# Fitting a helical minibinder to an ester cyclase

This site on an ester cyclase from Lactobacillales poses a mixed chemical problem. Its helices and loops place greasy side chains beside charged groups and exposed backbone. A binder must displace water from that surface and make up for the hydrogen bonds the water provided.

Target sequence: MSEKEILKPVMRFINEVLNQGNGAVIPEVWADDLVWEGGSMGTVHGLKAFMSGGVQAFSDMHLTVLDYVVKDNSVWVRFTNEGTQVGEFMGYPASNKHAKWNGFGHYTVQDGKIQRAWFSEDIMDMLKQLGHIS

Starting minibinder, 85 residues: MSLEKEMLVAFFELQGILAQGRPKTKKELKEKEKELKELEKEFKEIEKEAEENGMTDEDRENIEFIAGLIKNIKKVLDIFRERLQ

All structures and binding effects here are computed, and none is measured by experiment. Each mutant is made from, and compared with, the working design, meaning the best design so far.

## 1. F12P

What does F12P, in the binder's first helix, do?

Result: It is predicted to weaken binding and is set aside. Binder Phe12 nestles among target Phe13, Val17, Leu18, Ile26 and Phe50, whereas the mutant cannot be placed reliably. Proline probably leaves this hydrophobic cluster unfilled and, lacking a backbone NH, also disturbs the helix.

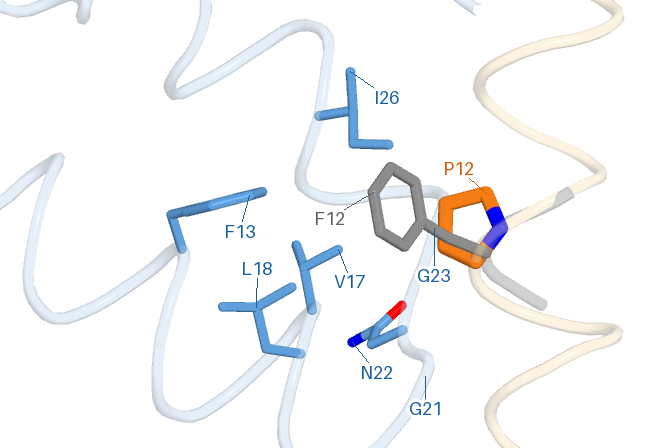
F12P is overlaid on the earlier pose near target Phe13, Val17, Leu18 and Ile26, with the old side chain gray, the new one orange and target residues blue. Dashes in these pictures mark polar contacts in a single prediction; the discussion ignores those that don't recur across predictions.

## 2. A19E and N72F

How do A19E in helix 1 and N72F in helix 3 fare together?

Result: The pair is predicted to weaken binding, so neither is kept. Binder Ala19 makes a backbone hydrogen bond with target Met61, and binder Asn72 only grazes target Gln56. The mutant has no dependable bound model. Glutamate may crowd the backbone pairing, but either mutation could be responsible.

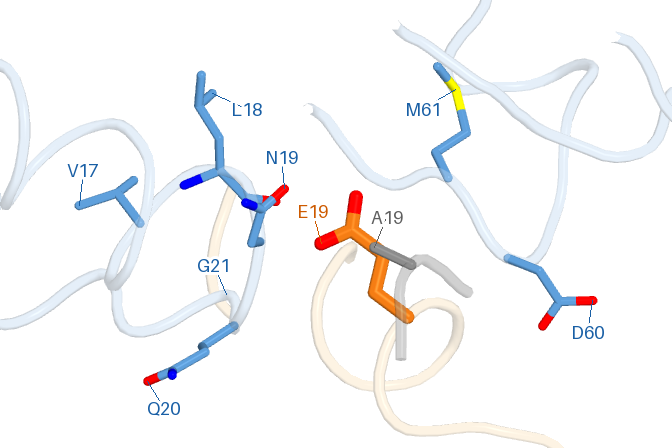
A19E is shown with target Asn19, Gln20, Asp60 and Met61.

## 3. E13Q

What happens when E13Q removes a charge from helix 1?

Result: Predicted binding is about the same, and glutamate stays. Both side chains rest against target Gly23, suggesting that the charge matters little. Elsewhere, binder Glu4 gains a hydrogen bond to the target's Gly46 backbone without an evident net benefit.

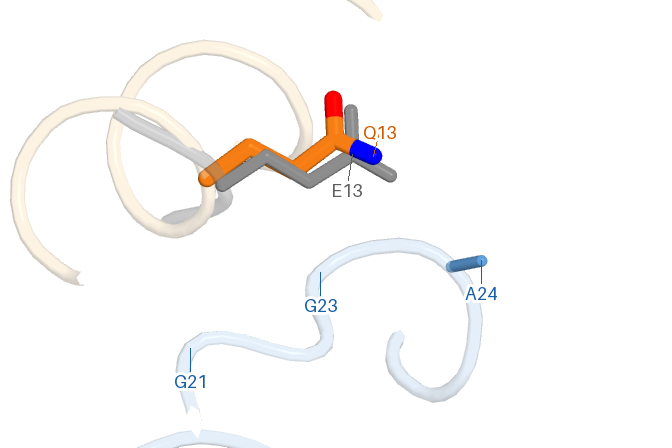
E13Q appears beside target Gly21, Gly23 and Ala24.

## 4. G16L

How does helix 1 respond to the side chain added by G16L?

Result: The mutation is predicted to weaken binding and is dropped. Binder Gly16 just brushes target Gly21, and with leucine the binder's placement becomes uncertain. A bulky, greasy group may fit poorly so near the backbone of this target loop.

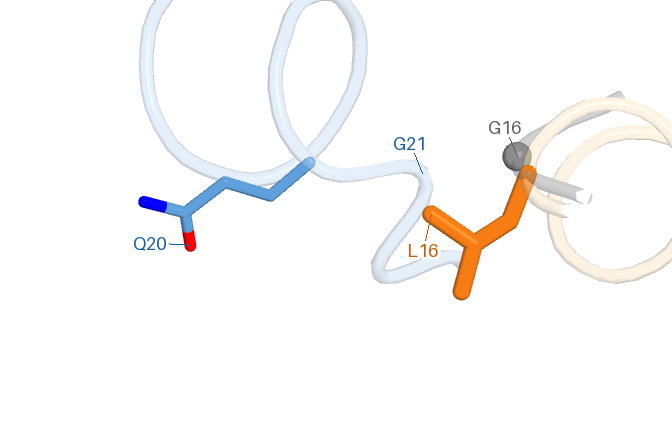
G16L is shown near target Gln20 and Gly21.

## 5. L8I and Q15I

What follows from L8I and Q15I, both in helix 1?

Result: Binding is predicted to hold steady, and the working design stands. Binder Ile8 keeps leucine's contacts with target Ile26, Leu47 and Phe50 and adds Gly46. Binder Ile15 touches target Val55 and Gln56 but cannot make glutamine's hydrogen bond to the Val55 backbone. Binder Ala19 also loses its bond to target Met61, so added packing may offset lost hydrogen bonding.

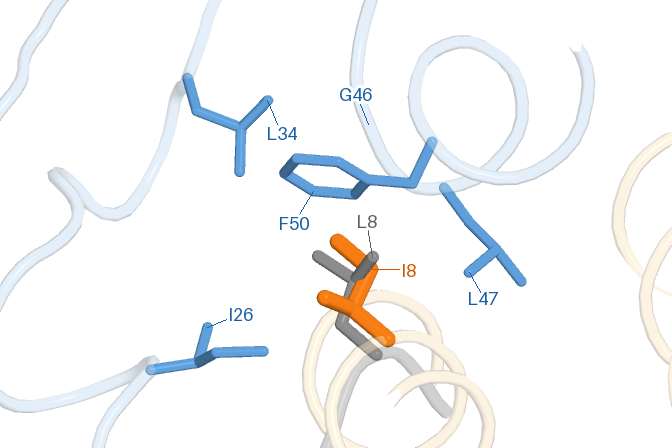
L8I is drawn among target Ile26, Gly46, Leu47 and Phe50.

## 6. F11E

What is the effect of F11E, which exchanges a ring in helix 1 for an acid?

Result: Binding is predicted to weaken, so phenylalanine stays. Binder Phe11 lies against target Leu47, Phe50 and Val55, while the mutant yields no trustworthy complex. Those hydrophobic neighbours probably cannot repay the cost of stripping water from a carboxylate.

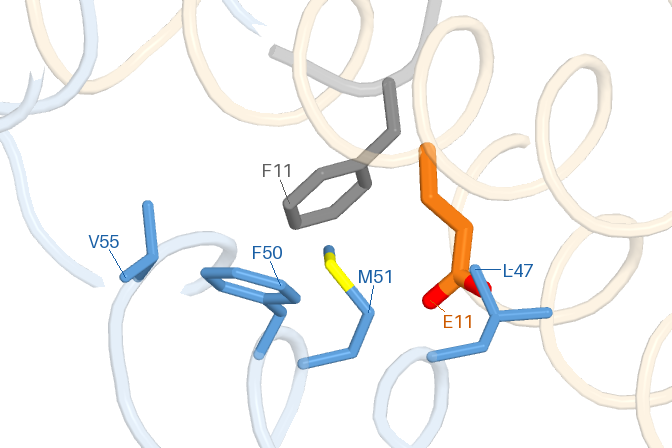
F11E is shown with target Leu47, Phe50, Met51 and Val55.

## 7. K5R and Q20D

What do K5R and Q20D do at opposite ends of helix 1?

Result: They leave predicted binding essentially unchanged and are not kept. Binder Arg5 preserves lysine's salt bridge with target Asp32 and adds hydrogen bonds to the backbone of target Ile26, Pro27, Trp30 and Ala31, though it approaches the target's positive Lys113. Binder Asp20 loses glutamine's packing and hydrogen bond with target Gln20. The effects could cancel, or both could be small.

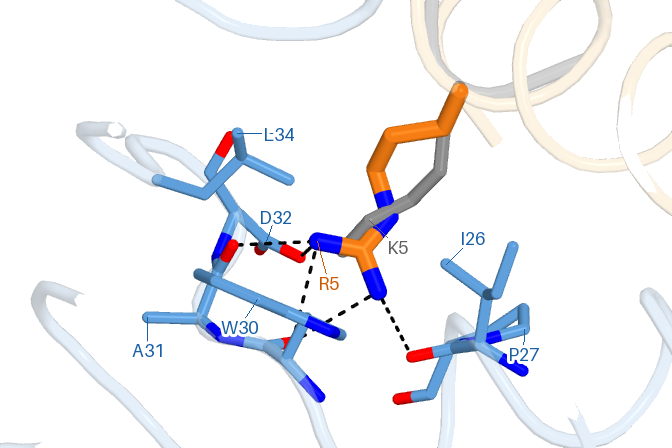
K5R appears with target Ile26, Pro27, Trp30, Ala31 and Asp32.

## 8. E61M and F65W

How does helix 3 take E61M with F65W?

Result: No clear change in binding is predicted, and neither is adopted. Binder Met61 gives up glutamate's salt bridge with target Lys48. Binder Trp65 covers target Leu47, Lys48 and Met51, where phenylalanine meets Met51 and Gln56. The larger ring may compensate for the lost charge pair, although contacts also shift along helix 1.

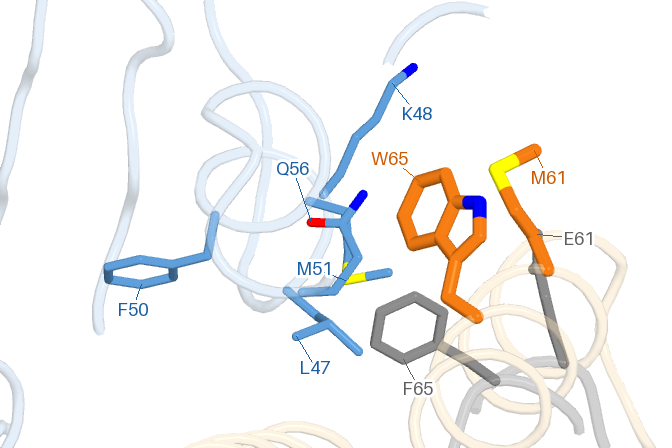
F65W and E61M are shown with target Leu47, Lys48, Met51 and Gln56.

## 9. N72K

What does N72K do in helix 3?

Result: It is predicted to strengthen binding and enters the working design. Binder Asn72 scarcely reaches target Gln56, while lysine lies against it, plausibly because of its longer chain. Hydrogen bonds also appear from binder Glu4 to the target's Gly46 backbone and between the backbones of binder Ala19 and target Asp60, so better overall seating may contribute.

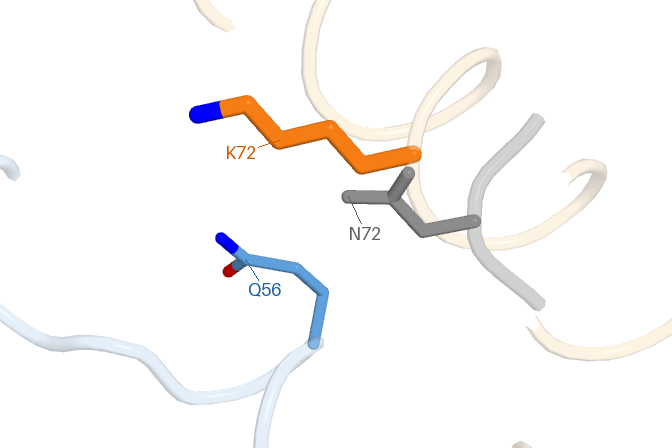
N72K is drawn beside target Gln56.

## 10. F80S

What happens with F80S, near the end of helix 3?

Result: The mutation is predicted to weaken binding greatly and is discarded. In the working design, binder Phe80 leans on Val86 in a target loop. The mutant has no convincing bound arrangement, and small, polar serine probably cannot replace the ring's hydrophobic surface.

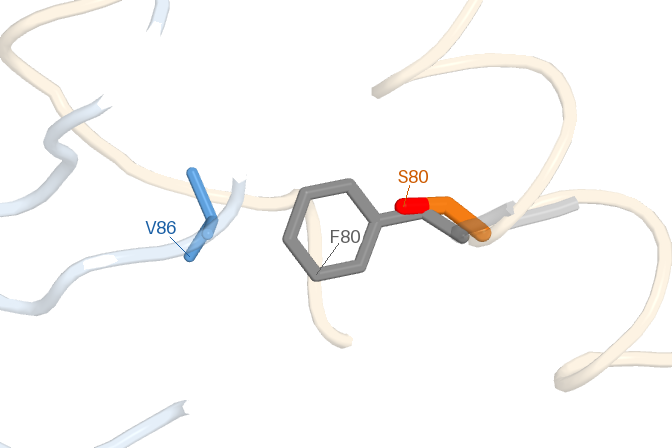
F80S is overlaid on the earlier pose beside target Val86.

## 11. E4D and L8R

How do E4D and L8R, a turn apart in helix 1, affect the design?

Result: Binding is predicted to weaken sharply, and both are dropped. Binder Glu4 hydrogen-bonds to the target's Gly46 backbone, and binder Leu8 sits in the hydrophobic patch around target Leu47 and Phe50. The mutant's position is unresolved. Burying arginine could be costly and aspartate may be too short, but their effects are not separated.

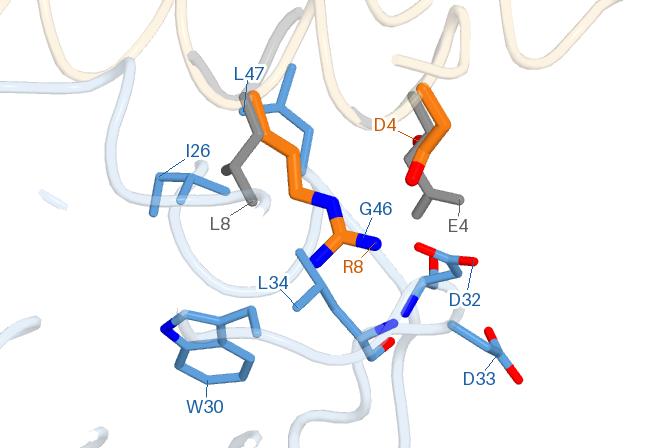
L8R and E4D are overlaid on the earlier pose near target Ile26, Leu34, Gly46 and Leu47.

## 12. Q20K and F80W

What comes of combining Q20K in helix 1 with F80W in helix 3?

Result: Together they are predicted to strengthen binding, and both are carried forward. Binder Lys20 still touches target Gln20 but loses the hydrogen bond that glutamine now makes to the target's Asn19 backbone. Binder Trp80 meets target Ser59 instead of Val86.

Elsewhere, binder Gln15 gains hydrogen bonds to the backbone of target Val55 and Phe58, while binder Arg83 loses its bond to target Asn96. The fit around the target's Phe58 loop may improve, but neither mutation can take sole credit.

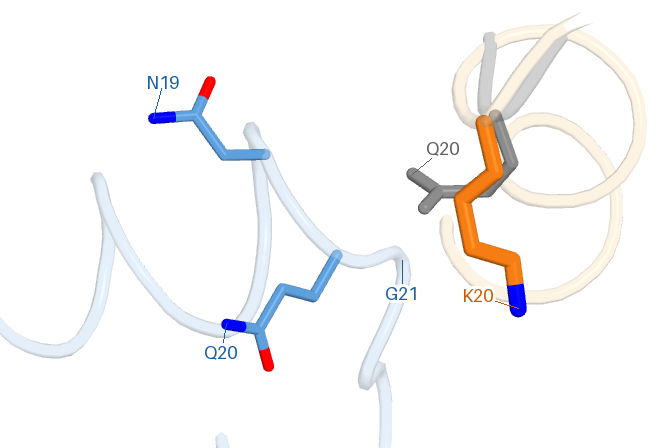
Q20K is shown with target Asn19, Gln20 and Gly21.

## 13. G21N and V76F

What do G21N, in the loop after helix 1, and V76F, in helix 3, bring about?

Result: They are predicted to weaken binding substantially and are rejected. Their own contacts look unchanged, with binder position 21 skimming target Asp60 and position 76 touching target Val86. However, binder Leu18 loses its hold on target Ser59 and Asp60, and binder Gln15 its bond to target Phe58. Either reduced loop flexibility or added bulk could unseat this region.

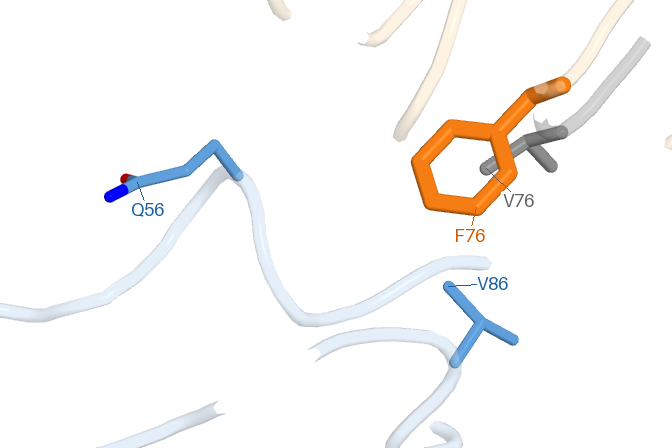
V76F appears with target Gln56 and Val86.

## 14. Q15Y and G16Q

How do the adjacent helix 1 mutations Q15Y and G16Q fare?

Result: Binding is predicted to weaken greatly, so neither stays. Binder Tyr15 contacts target Val55 and Met61 but forfeits glutamine's hydrogen bonds to the Val55 and Phe58 backbone. Binder Gln16 bonds to the backbone of target Val17 and Leu18, while binder Glu13 leaves target Gly23. The new contacts apparently fail to repay those lost, though each mutation's share is unknown.

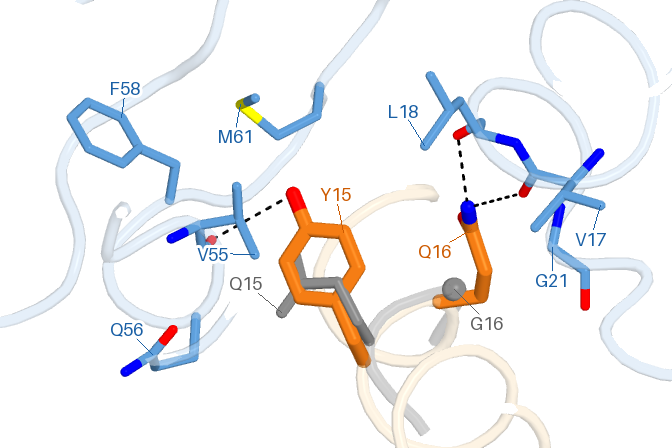
Q15Y and G16Q are drawn with target Val17, Leu18, Val55, Phe58 and Met61.

## 15. E13N

What does E13N do in the middle of helix 1?

Result: Asparagine is predicted to strengthen binding and joins the working design. Binder Glu13 simply rests on target Gly23, whereas Asn13 hydrogen-bonds to its backbone. Since E13Q makes no clear difference, the shorter amide's geometry probably matters more than removal of the charge. Binder Phe65 also gains contact with target Leu47, while binder Leu8 loses target Ile26.

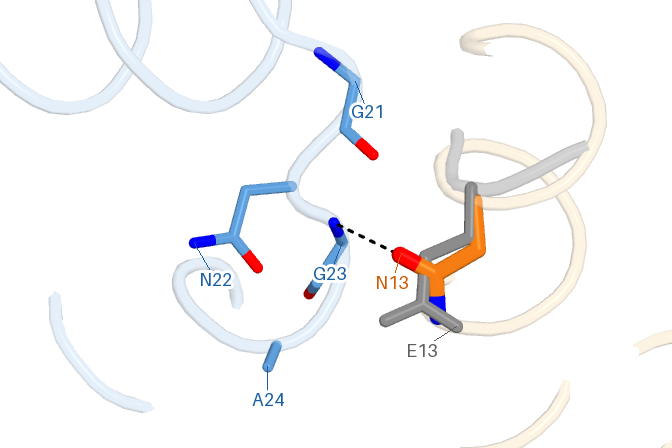
E13N is shown beside target Gly21, Asn22, Gly23 and Ala24.

## 16. E4L

What is the effect of E4L, near the start of helix 1?

Result: This mutation is predicted to weaken binding and is left behind. Binder Leu4 touches target Gly46 but cannot reproduce glutamate's hydrogen bond to its backbone. Binder Lys5 also loses its bond to the target's Ala31 backbone. The loop at target Gly46 seems to prefer a polar partner.

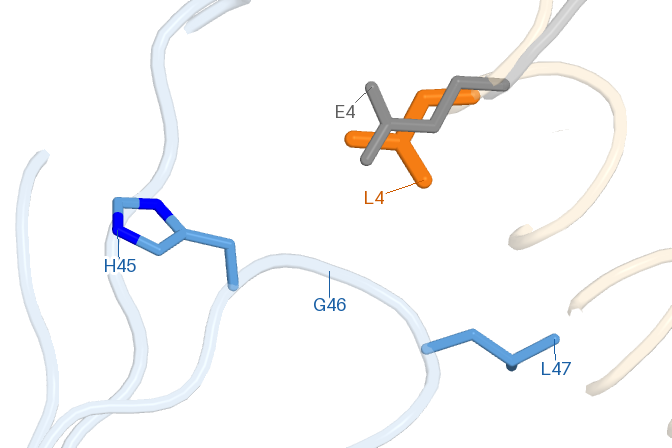
E4L appears near target His45, Gly46 and Leu47.

## 17. L18F

What happens when L18F places a ring late in helix 1?

Result: Binding is predicted to weaken, and leucine remains. Binder Phe18 keeps the contact with target Ser59 and the backbone bond with Asp60, and adds contact with Phe58. Its binder neighbour Ala19, however, loses its backbone bonds to target Asp60 and Met61. The ring may push the two backbones out of alignment.

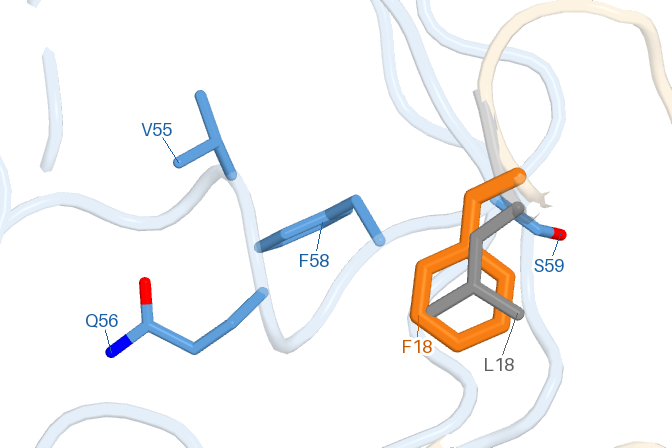
L18F is drawn with target Val55, Gln56, Phe58 and Ser59.

## 18. K5R

How does K5R in helix 1 behave on its own?

Result: Predicted binding is much the same, so lysine stays. Binder Lys5 already forms a salt bridge with target Asp32 and bonds to the backbone of target Trp30 and Ala31. Arginine retains these and also reaches target Ile26 and Pro27, but the extra contacts appear to add little.

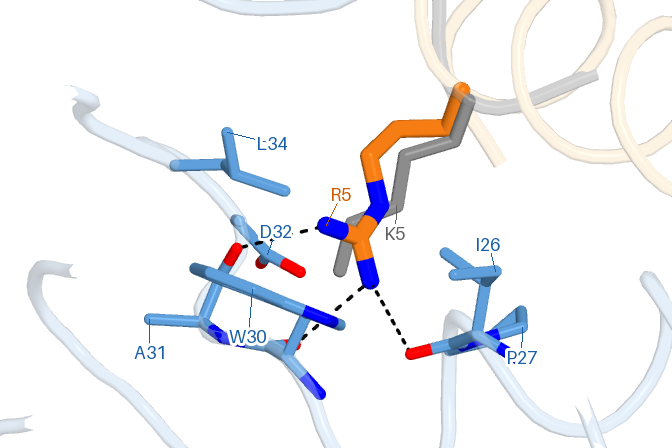
K5R is shown among target Ile26, Pro27, Trp30, Ala31 and Asp32.

## 19. K5I

What follows when K5I makes the same position hydrophobic?

Result: Binding is predicted to stay about level, and the working design is retained. Binder Ile5 rests against target Pro27 and Asp32 without lysine's salt bridge or hydrogen bonds. Those polar interactions may be worth little after competition with water and repulsion from nearby target Lys113.

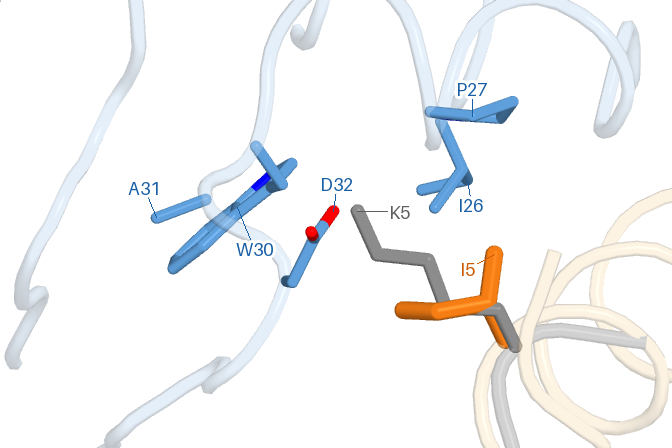
K5I appears with target Pro27, Trp30, Ala31 and Asp32.

## The final design

The best design overall carries E13N, Q20K, N72K and F80W. Together they are predicted to strengthen binding greatly over the start, and the interface is modelled with confidence.

Final sequence: MSLEKEMLVAFFNLQGILAKGRPKTKKELKEKEKELKELEKEFKEIEKEAEENGMTDEDRENIEFIAGLIKKIKKVLDIWRERLQ

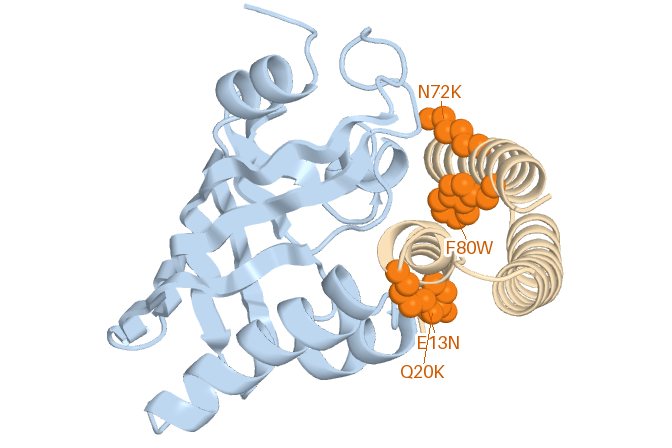
The whole final complex shows the target in pale blue and the binder in pale orange, with side chains that differ from the start as orange spheres.

## What this target wants from a binder

The predictions favor a hydrophobic face on helix 1, with binder Leu8, Phe11 and Phe12 covering the patch around target Phe50. Isoleucine appears tolerable at position 8.

Around that face, they favor hydrogen bonds to the target's backbone. Binder Glu4 reaches target Gly46, the short amide of binder Asn13 reaches target Gly23, and binder Gln15 reaches target Val55 and Phe58. The backbone of binder Leu18 and Ala19 pairs with the target loop at Asp60 and Met61. Binder position 5 is permissive, accepting lysine, arginine or isoleucine.

On helix 3, binder Phe65 and Leu69 pack around target Gln56, and binder Val76 meets target Val86. The models prefer lysine at binder position 72, although its contact with target Gln56 is not a steady feature of the final complex. They also prefer an aromatic residue at position 80, with tryptophan supported only in combination with binder Lys20.

The predictions argue against proline or charge in the hydrophobic face, leucine at binder positions 4 or 16, and serine at 80. They also disfavor bulkier residues late in helix 1 when the added packing comes at the cost of hydrogen bonds to the target's backbone.